The starting design was a helical minibinder of 94 residues that laid its first two helices against a largely helical patch of preprotein translocase subunit SecA from Fulvivirga. The target sequence may represent a single domain of that protein. All structures and binding effects described here were computed, not measured.

Target sequence: MFGLFKSKPELPKVNFKVYKTEVAKYKALAENLREKASDKVLLGCFFKDTEEELNKLLRAANVAVRFTNFTTLEYISNENSFDEVIIGELHPLKSRFYDVVSYYEKSPSIICYTSLDNPFFEQLGGGRLPALMDSLGMDEFEEINHSMVDKAISRAQEKADSKIEVEQLADSLSEWMKLNLPETNS

Starting design: SKEDEIAAQKFLDSLNEIEKIVDDIISDMEKADDANDLIAEQEDLIELIQDVVAEFKRENPGAFNQEIQDLVKKILDKARKAVAKAKAREAAKN

A model of the two together, with the target as the first chain:
Amino acid sequence: MFGLFKSKPELPKVNFKVYKTEVAKYKALAENLREKASDKVLLGCFFKDTEEELNKLLRAANVAVRFTNFTTLEYISNENSFDEVIIGELHPLKSRFYDVVSYYEKSPSIICYTSLDNPFFEQLGGGRLPALMDSLGMDEFEEINHSMVDKAISRAQEKADSKIEVEQLADSLSEWMKLNLPETNS
Amino acid sequence: SKEDEIAAQKFLDSLNEIEKIVDDIISDMEKADDANDLIAEQEDLIELIQDVVAEFKRENPGAFNQEIQDLVKKILDKARKAVAKAKAREAAKN
Repeated sequence: MFGLFKSKPELPKVNFKVYKTEVAKYKALAENLREKASDKVLLGCFFKDTEEELNKLLRAANVAVRFTNFTTLEYISNENSFDEVIIGELHPLKSRFYDVVSYYEKSPSIICYTSLDNPFFEQLGGGRLPALMDSLGMDEFEEINHSMVDKAISRAQEKADSKIEVEQLADSLSEWMKLNLPETNS
Repeated sequence: SKEDEIAAQKFLDSLNEIEKIVDDIISDMEKADDANDLIAEQEDLIELIQDVVAEFKRENPGAFNQEIQDLVKKILDKARKAVAKAKAREAAKN
């Protein structure tokens, strides 16, 4: 059988909740989780250090959600559909990030929490966003909600995909960037 | 009013800081071998400036004075000229 499927499916929509700092991100995430104590909420991450921080956050908030690491574990079945899927960080690769998003596309809400104070934005574009927030007088704990940020994320993930033939796994975003996208300028 | 003058000056200060970011991108565009990512970044910033100005005008109509309008025009004209120049340079490489 030699059928060609020339479908161009639209990527599933993700609500990016973007904060200036990691502290602001985790504060907002903790507040969200306290409101949603449910086994119908899935929380996930890609890196081991993020997994450790999210475990601390879940214990401190005294909440029960389904929790996983998308890199190290089989995906938790979406058979009965989660009400909300929360991704606790970006993955630099658009392909890896959207493999997760596509798997959970039946869920009515997919949210990704991220912060601007990581090497992803600095090395792949968007490194001026924190200074721009300061110029606008935005509070440290405010969410950034503008298409400019979504576009910066998309362009950065596309660059990472285009530069990497064989991914090396790592325990943190910083280590991942050093292994897969070493600095080429001096 | 006094509140309007304070809001206007605060927004002018913000616009001056944003202008420094516009200028920084322009400087990088002039140095880059491939300016396409910087062009996209500057175009996004133009759109953001337009949205921020529109929001300020809606929320502070009495503070939206001529000095603000002149500074906005200056910043946007500069950014648009830099984008056009960089796009022409990139096109000429083909």

Binder helix 1 ran along the target from Arg128 to Ser135, with Ile21 resting on Arg128, Ala131 and Leu132. Helix 2 placed Leu45, Leu48 and Val52 over the target's Leu132, Leu136 and Met148. Around these nonpolar contacts, acidic binder residues paired with the target's Arg128, His146, Lys151, Arg155 and Lys159. Throughout, residues numbered above 94 belong to the target. Each variant was made from the best design at that point, termed the template.

## Variant 1: D24N

Asp24, on binder helix 1, formed a salt bridge with the target's Arg128. With D24N, the predicted interface was better than that of the starting design, and this variant became the template. Asn24 still reached Arg128, now through a hydrogen bond. Since Asp28 and Glu41 already paired with that arginine, a neutral amide may have eased the crowding of negative charge while preserving a polar contact.

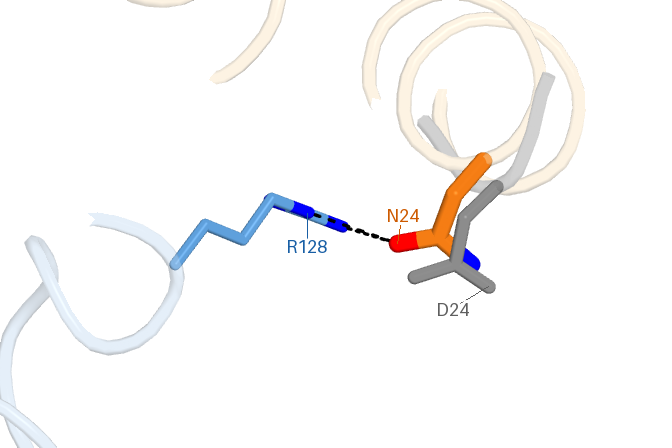
D24N beside target Arg128, with the old side chain in gray, the new one in orange and the target in blue. Here and below, any dashes link polar atoms that lie close in one sampled model; the text goes by what most predictions agree on, which may be fewer bonds.

## Variant 2: D44E+L45F

On helix 2, Asp44 lay against Met148 and Lys151 and formed salt bridges with Lys151 and Arg155, while Leu45 touched Leu132 and Met148. Together, D44E+L45F severely compromised the predicted affinity, and the pair was discarded. Glu44 kept the bridge to Arg155 but lost that to Lys151, and Phe45 added a contact with Arg128. Either the longer acid or the bulkier ring may have fitted poorly; their effects were not separated.

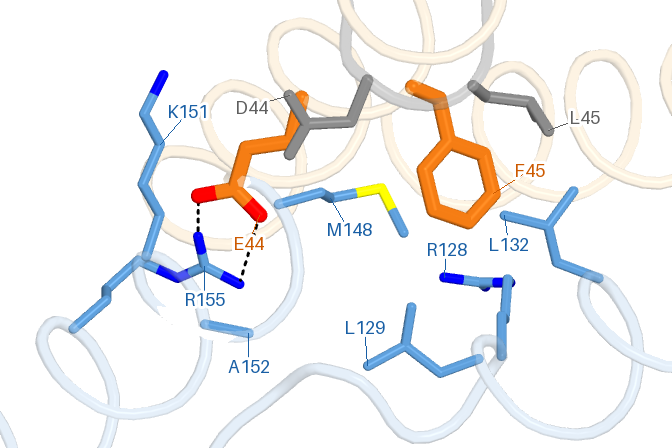
D44E+L45F among target residues including Arg128, Leu132, Met148, Lys151 and Arg155.

## Variant 3: D37Q

D37Q replaced the helix 2 aspartate that paired with the target's Lys159. The result was predicted to be a worse binder and was not kept. Gln37 hydrogen-bonded to the backbone of Leu124 instead, and Glu41, Asp44 and Leu45 each lost some packing. The new bond probably could not make up for the missing charge pair and the looser seating of helix 2.

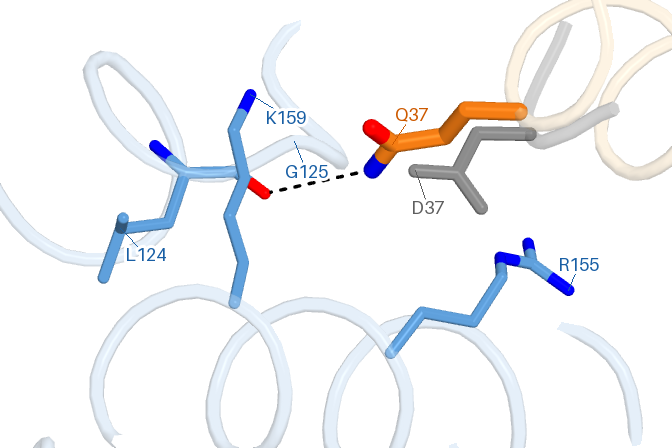
D37Q with target Leu124, Gly125, Arg155 and Lys159.

## Variant 4: D28R

D28R reversed the charge of Asp28, a helix 1 residue salt-bridged to Arg128. This variant was expected to bind far worse, so the template stood. Arg28 sat close to the target's arginine, Glu41 no longer packed against Arg128, and Asp44 lost its hold on Lys151. Repulsion between the two arginines was the likely cause.

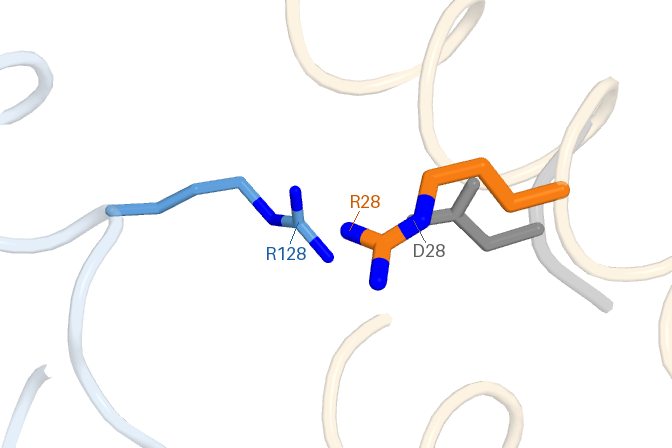
D28R next to target Arg128.

## Variant 5: E17V+L48N

Glu17 on helix 1 rested against Ser135, and Leu48 on helix 2 sat among Leu132, His146 and Met148. The computed interface for E17V+L48N was far worse than that of the template, which was retained. The variant could not be placed reliably on the target, leaving its contacts unknown. A small polar amide would plausibly suit the nonpolar site around position 48 poorly, although Val17 may also have contributed.

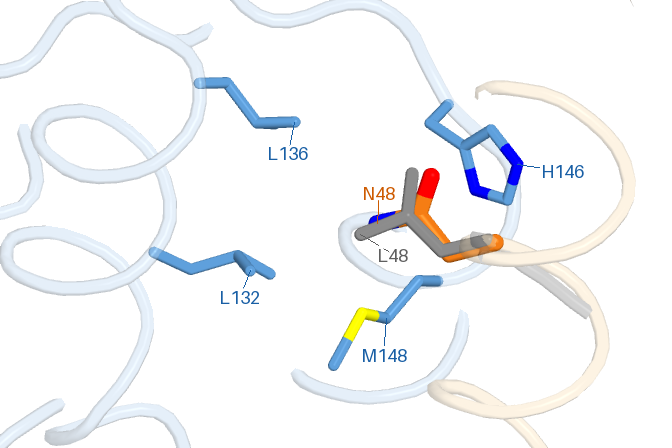
L48N, with the variant laid onto the template's pose, near target Leu132, Leu136, His146 and Met148.

## Variant 6: A40V

Ala40, on helix 2, held its methyl group against the target's Arg155. Introducing A40V greatly reduced the modelled affinity, and the mutation was dropped. Val40 still touched Arg155, but Asp44 parted from Lys151 and Asn24 lost its hydrogen bond to Arg128. These losses on both helices suggested that the branched side chain had shifted the binder where there was little room to spare.

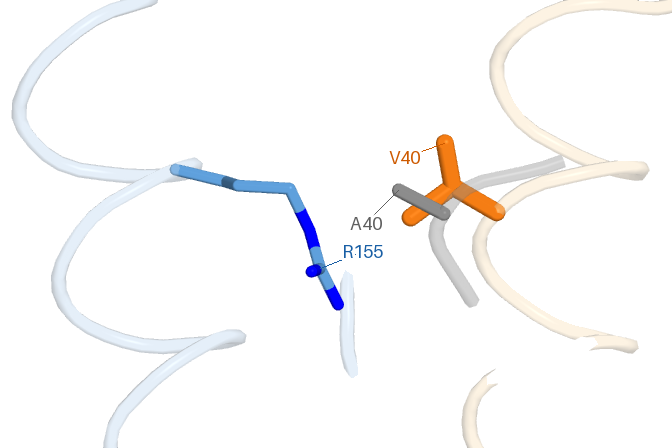
A40V beside target Arg155.

## Variant 7: E41H

E41H altered a helix 2 glutamate that both lay against Arg128 and formed a salt bridge with it. The prediction was for a much poorer binder, and the template was unchanged. His41 contacted Gly125 and Leu129 instead, and the bond from Asn24 to Arg128 also disappeared. Histidine, being mostly neutral, presumably could not hold the arginine in place as the carboxylate had.

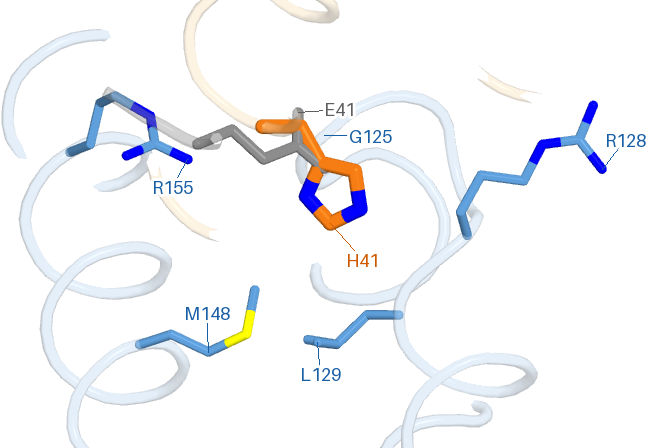
E41H with target Gly125, Arg128, Leu129, Met148 and Arg155.

## Variant 8: E17S+L48F

In the template, Glu17 still touched Ser135, and Leu48 touched Leu132, His146 and Met148. The E17S+L48F variant was predicted to bind the target better and became the new template, carrying D24N with it. Ser17 stayed against Ser135 and gained a hydrogen bond to it, while Phe48 kept the leucine's partners and also reached Leu136. Elsewhere, Ile18 came to rest on Leu132, and Leu45 left Met148. Fuller coverage of the nonpolar patch and the added hydrogen bond could both have helped, but neither mutation was tested alone.

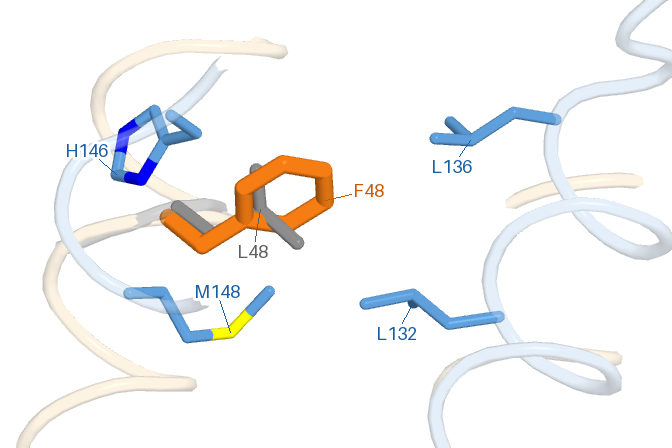
L48F among target Leu132, Leu136, His146 and Met148.

## Variant 9: D28S+L38K

Asp28 formed a salt bridge with Arg128, which Leu38 on helix 2 only grazed. For D28S+L38K, the modelled interface was worse than the template's, and neither mutation was kept. Ser28 hydrogen-bonded to Arg128, whereas Lys38 found no lasting partner. As with D28R, removing the acid probably weakened attraction to the arginine, though the added positive charge at position 38 may have shared responsibility.

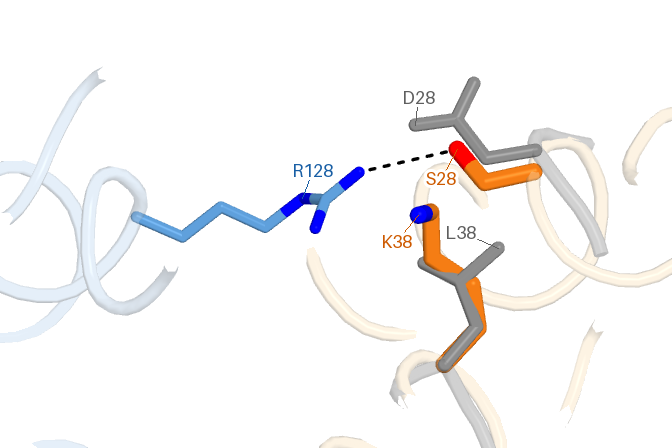
D28S+L38K with target Arg128.

## Variant 10: I18R+I25A

On helix 1, Ile18 lay against Leu132 and Ile25 against Arg128. Predicted affinity fell steeply with I18R+I25A, and the template was retained. Arg18 turned to Ser135, touching and hydrogen-bonding to it, and Ala25 still met Arg128. Phe48 gained a contact with Met133, but Ser14 and Asn24 lost their hydrogen bonds and Ser17 its packing on Ser135. The loss of nonpolar bulk, or the intrusion of the arginine, may have unsettled helix 1.

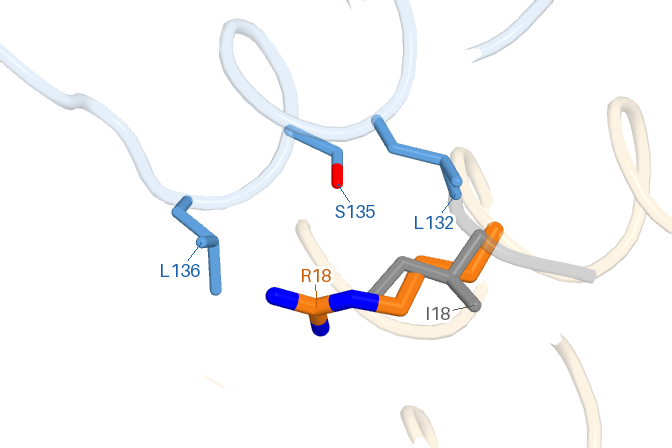
I18R near target Leu132, Ser135 and Leu136.

## Variant 11: F48I

F48I replaced the ring that spanned Leu132, Leu136, His146 and Met148. It gave a far worse binder by prediction and was set aside. Ile48 retained the other partners but fell short of Leu136, and Asp44 lost its packing against Lys151. This single mutation suggested that hydrophobicity alone was insufficient here, and that the reach and shape of the side chain mattered.

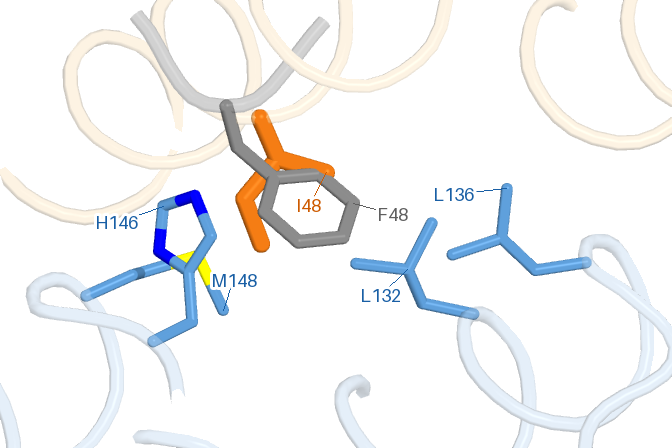
F48I with target Leu132, Leu136, His146 and Met148.

## Variant 12: S14N+F48Q

Ser14 on helix 1 hydrogen-bonded to the backbone of Ser135, and Phe48 covered the nonpolar patch. The S14N+F48Q variant was computed to bind much more weakly and was not carried forward. Asn14 preserved the backbone bond and also leaned on Ser135. Gln48 engaged only His146, to which it hydrogen-bonded, while Asp51 lost its own bond to that histidine and Ser17 and Ile18 lost packing. Uncovering Leu132, Leu136 and Met148 seemed the likeliest explanation, though an effect of Asn14 could not be excluded.

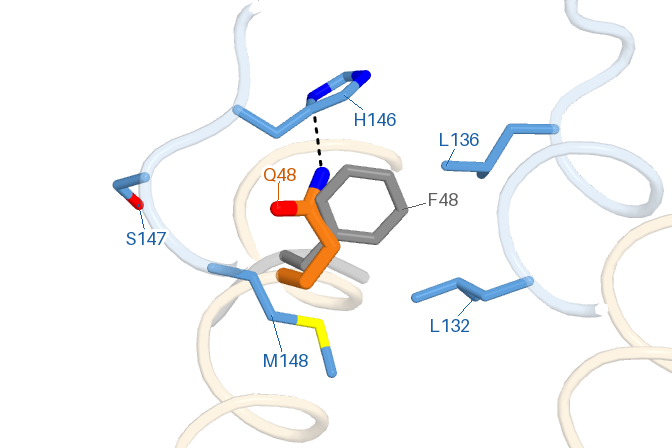
F48Q with target Leu132, Leu136, His146, Ser147 and Met148.

## Variant 13: D37Q+F48Y

Asp37 paired with Lys159, and Phe48 contacted Leu132, Leu136, His146 and Met148. The predicted interface for D37Q+F48Y was worse than that of the template, which stayed in place. Tyr48 kept all of the phenylalanine's partners and Ile18 gained Leu136, but Gln37 merely brushed Arg155. Because D37Q alone had been unfavorable in an earlier template, the lost salt bridge could account for this result, leaving the effect of tyrosine unresolved.

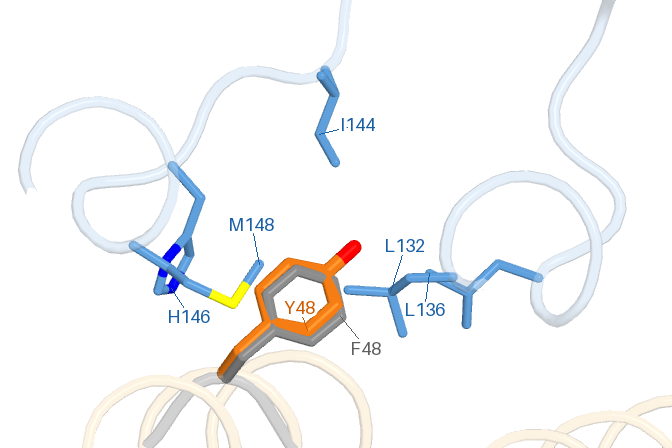
F48Y with target Leu132, Leu136, Ile144, His146 and Met148.

## Variant 14: Q66K

Gln66, on binder helix 3, made no persistent contact with the target. Predicted affinity was roughly conserved with Q66K, and the template was left as it was. Lys66 likewise had no steady partner, so its charge was probably too remote to matter.

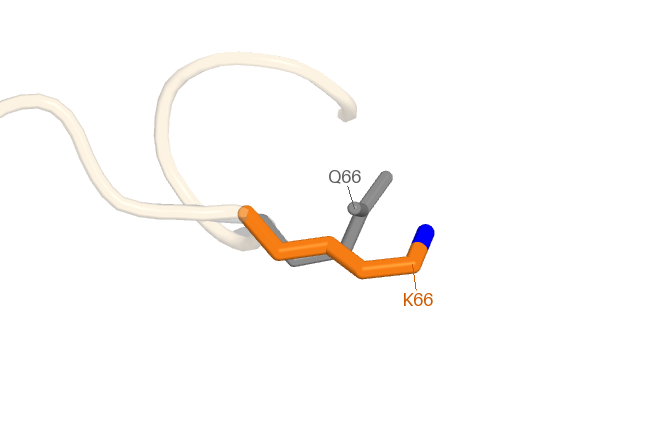
Q66K, with no target residue close enough to be drawn.

## Variant 15: Q69K

Q69K changed another helix 3 glutamine that lacked a stable target contact. The change was predicted to be about neutral and was not adopted. Lys69 also stayed clear of the target, consistent with this part of helix 3 lying outside the interface.

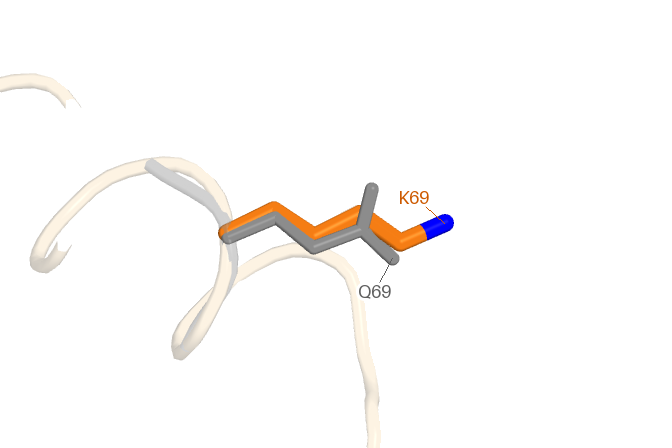
Q69K, with no target residue near enough to appear.

## Variant 16: D37L+D51T

At opposite ends of the contact face of helix 2, Asp37 paired with Lys159 and Asp51 hydrogen-bonded to His146. The D37L+D51T variant was expected to bind far worse and was rejected. Leu37 and Thr51 made only glancing contact with those respective partners. The helix had apparently lost a polar anchor at each end, with little packing gained in return.

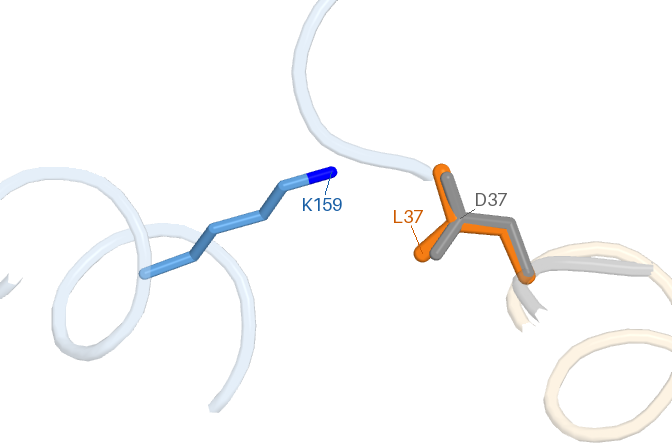
D37L near target Lys159, with the old binder laid onto the new pose.

## Variant 17: D51A

D51A changed only the aspartate that hydrogen-bonded to the target's loop residue His146. The computed interface was worse than the template's, so Asp51 was kept. Ala51 made no lasting contact, although Leu45 regained Met148. The bond to His146 therefore appeared useful in its own right.

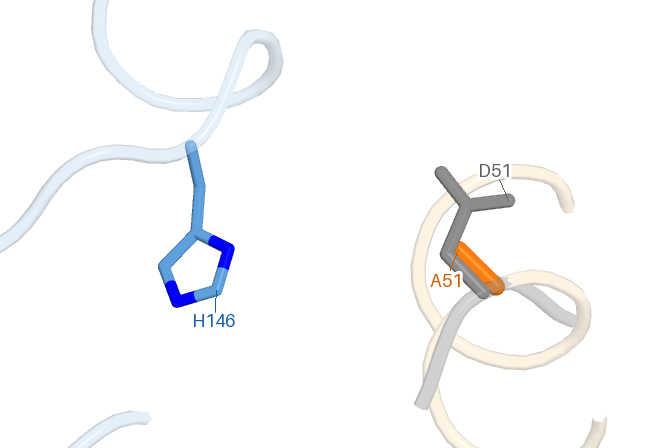
D51A beside target His146.

## Variant 18: I21M+D44Y

Ile21 rested on Arg128, Ala131 and Leu132, while Asp44 touched Met148 and bridged Lys151 and Arg155. Introducing I21M+D44Y sharply lowered the predicted affinity, and the template was retained. Met21 no longer met Arg128, and Tyr44 lay against Met148, Lys151 and Ala152 without either salt bridge. Arg155 instead engaged Asp37 and the backbone of Asn36, and Asp51 gained packing on His146, but Ser17 lost its packing on Ser135 and Asn24 its bond to Arg128. The new contacts probably did not offset the missing charge at position 44 and the looser hold on Arg128, though the share of each mutation was unknown.

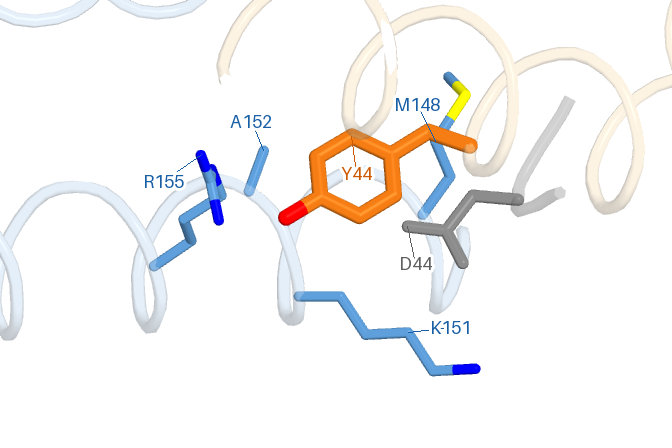
D44Y with target Met148, Lys151, Ala152 and Arg155.

## The final design and the preferences of the target

The best design overall was variant 8, which carried E17S+D24N+L48F. It was predicted to bind far better than the starting design, and its interface was modelled with confidence.

Final design: SKEDEIAAQKFLDSLNSIEKIVDNIISDMEKADDANDLIAEQEDLIEFIQDVVAEFKRENPGAFNQEIQDLVKKILDKARKAVAKAKAREAAKN

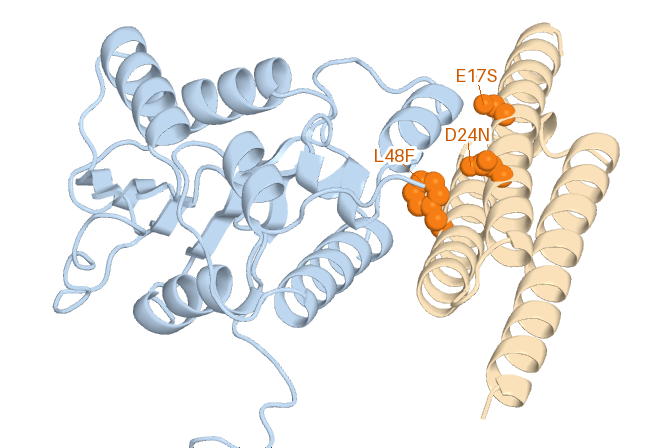
The final complex, with the target in pale blue, the binder in pale orange and the side chains changed by E17S+D24N+L48F as orange spheres.

The predictions favored a nonpolar center bordered by acidic and small polar residues. At the center, binder position 48 did best as phenylalanine, spanning the target's Leu132, Leu136, His146 and Met148, with Ile18, Ile21, Leu45 and Val52 covering the same patch. Isoleucine at 48 was strongly disfavored, as were the paired mutations that put an amide there.

At the border, the predictions favored Asp28 and Glu41 for the target's Arg128, Asp37 for Lys159, Asp51 for His146, and Asp44 for Lys151 and Arg155, although Asp44 was changed only in pairs. More acid was not always preferred: neutral Asn24 served better beside Arg128, and the best design met Ser135 with serines at positions 14 and 17. Position 40 did better as a small alanine than as valine, while the two helix 3 sites were indifferent to lysine. On this computed evidence, a binder should avoid positive charge near Arg128, added bulk against Arg155, loss of the anchoring acids, and any side chain at position 48 that leaves the nonpolar patch uncovered.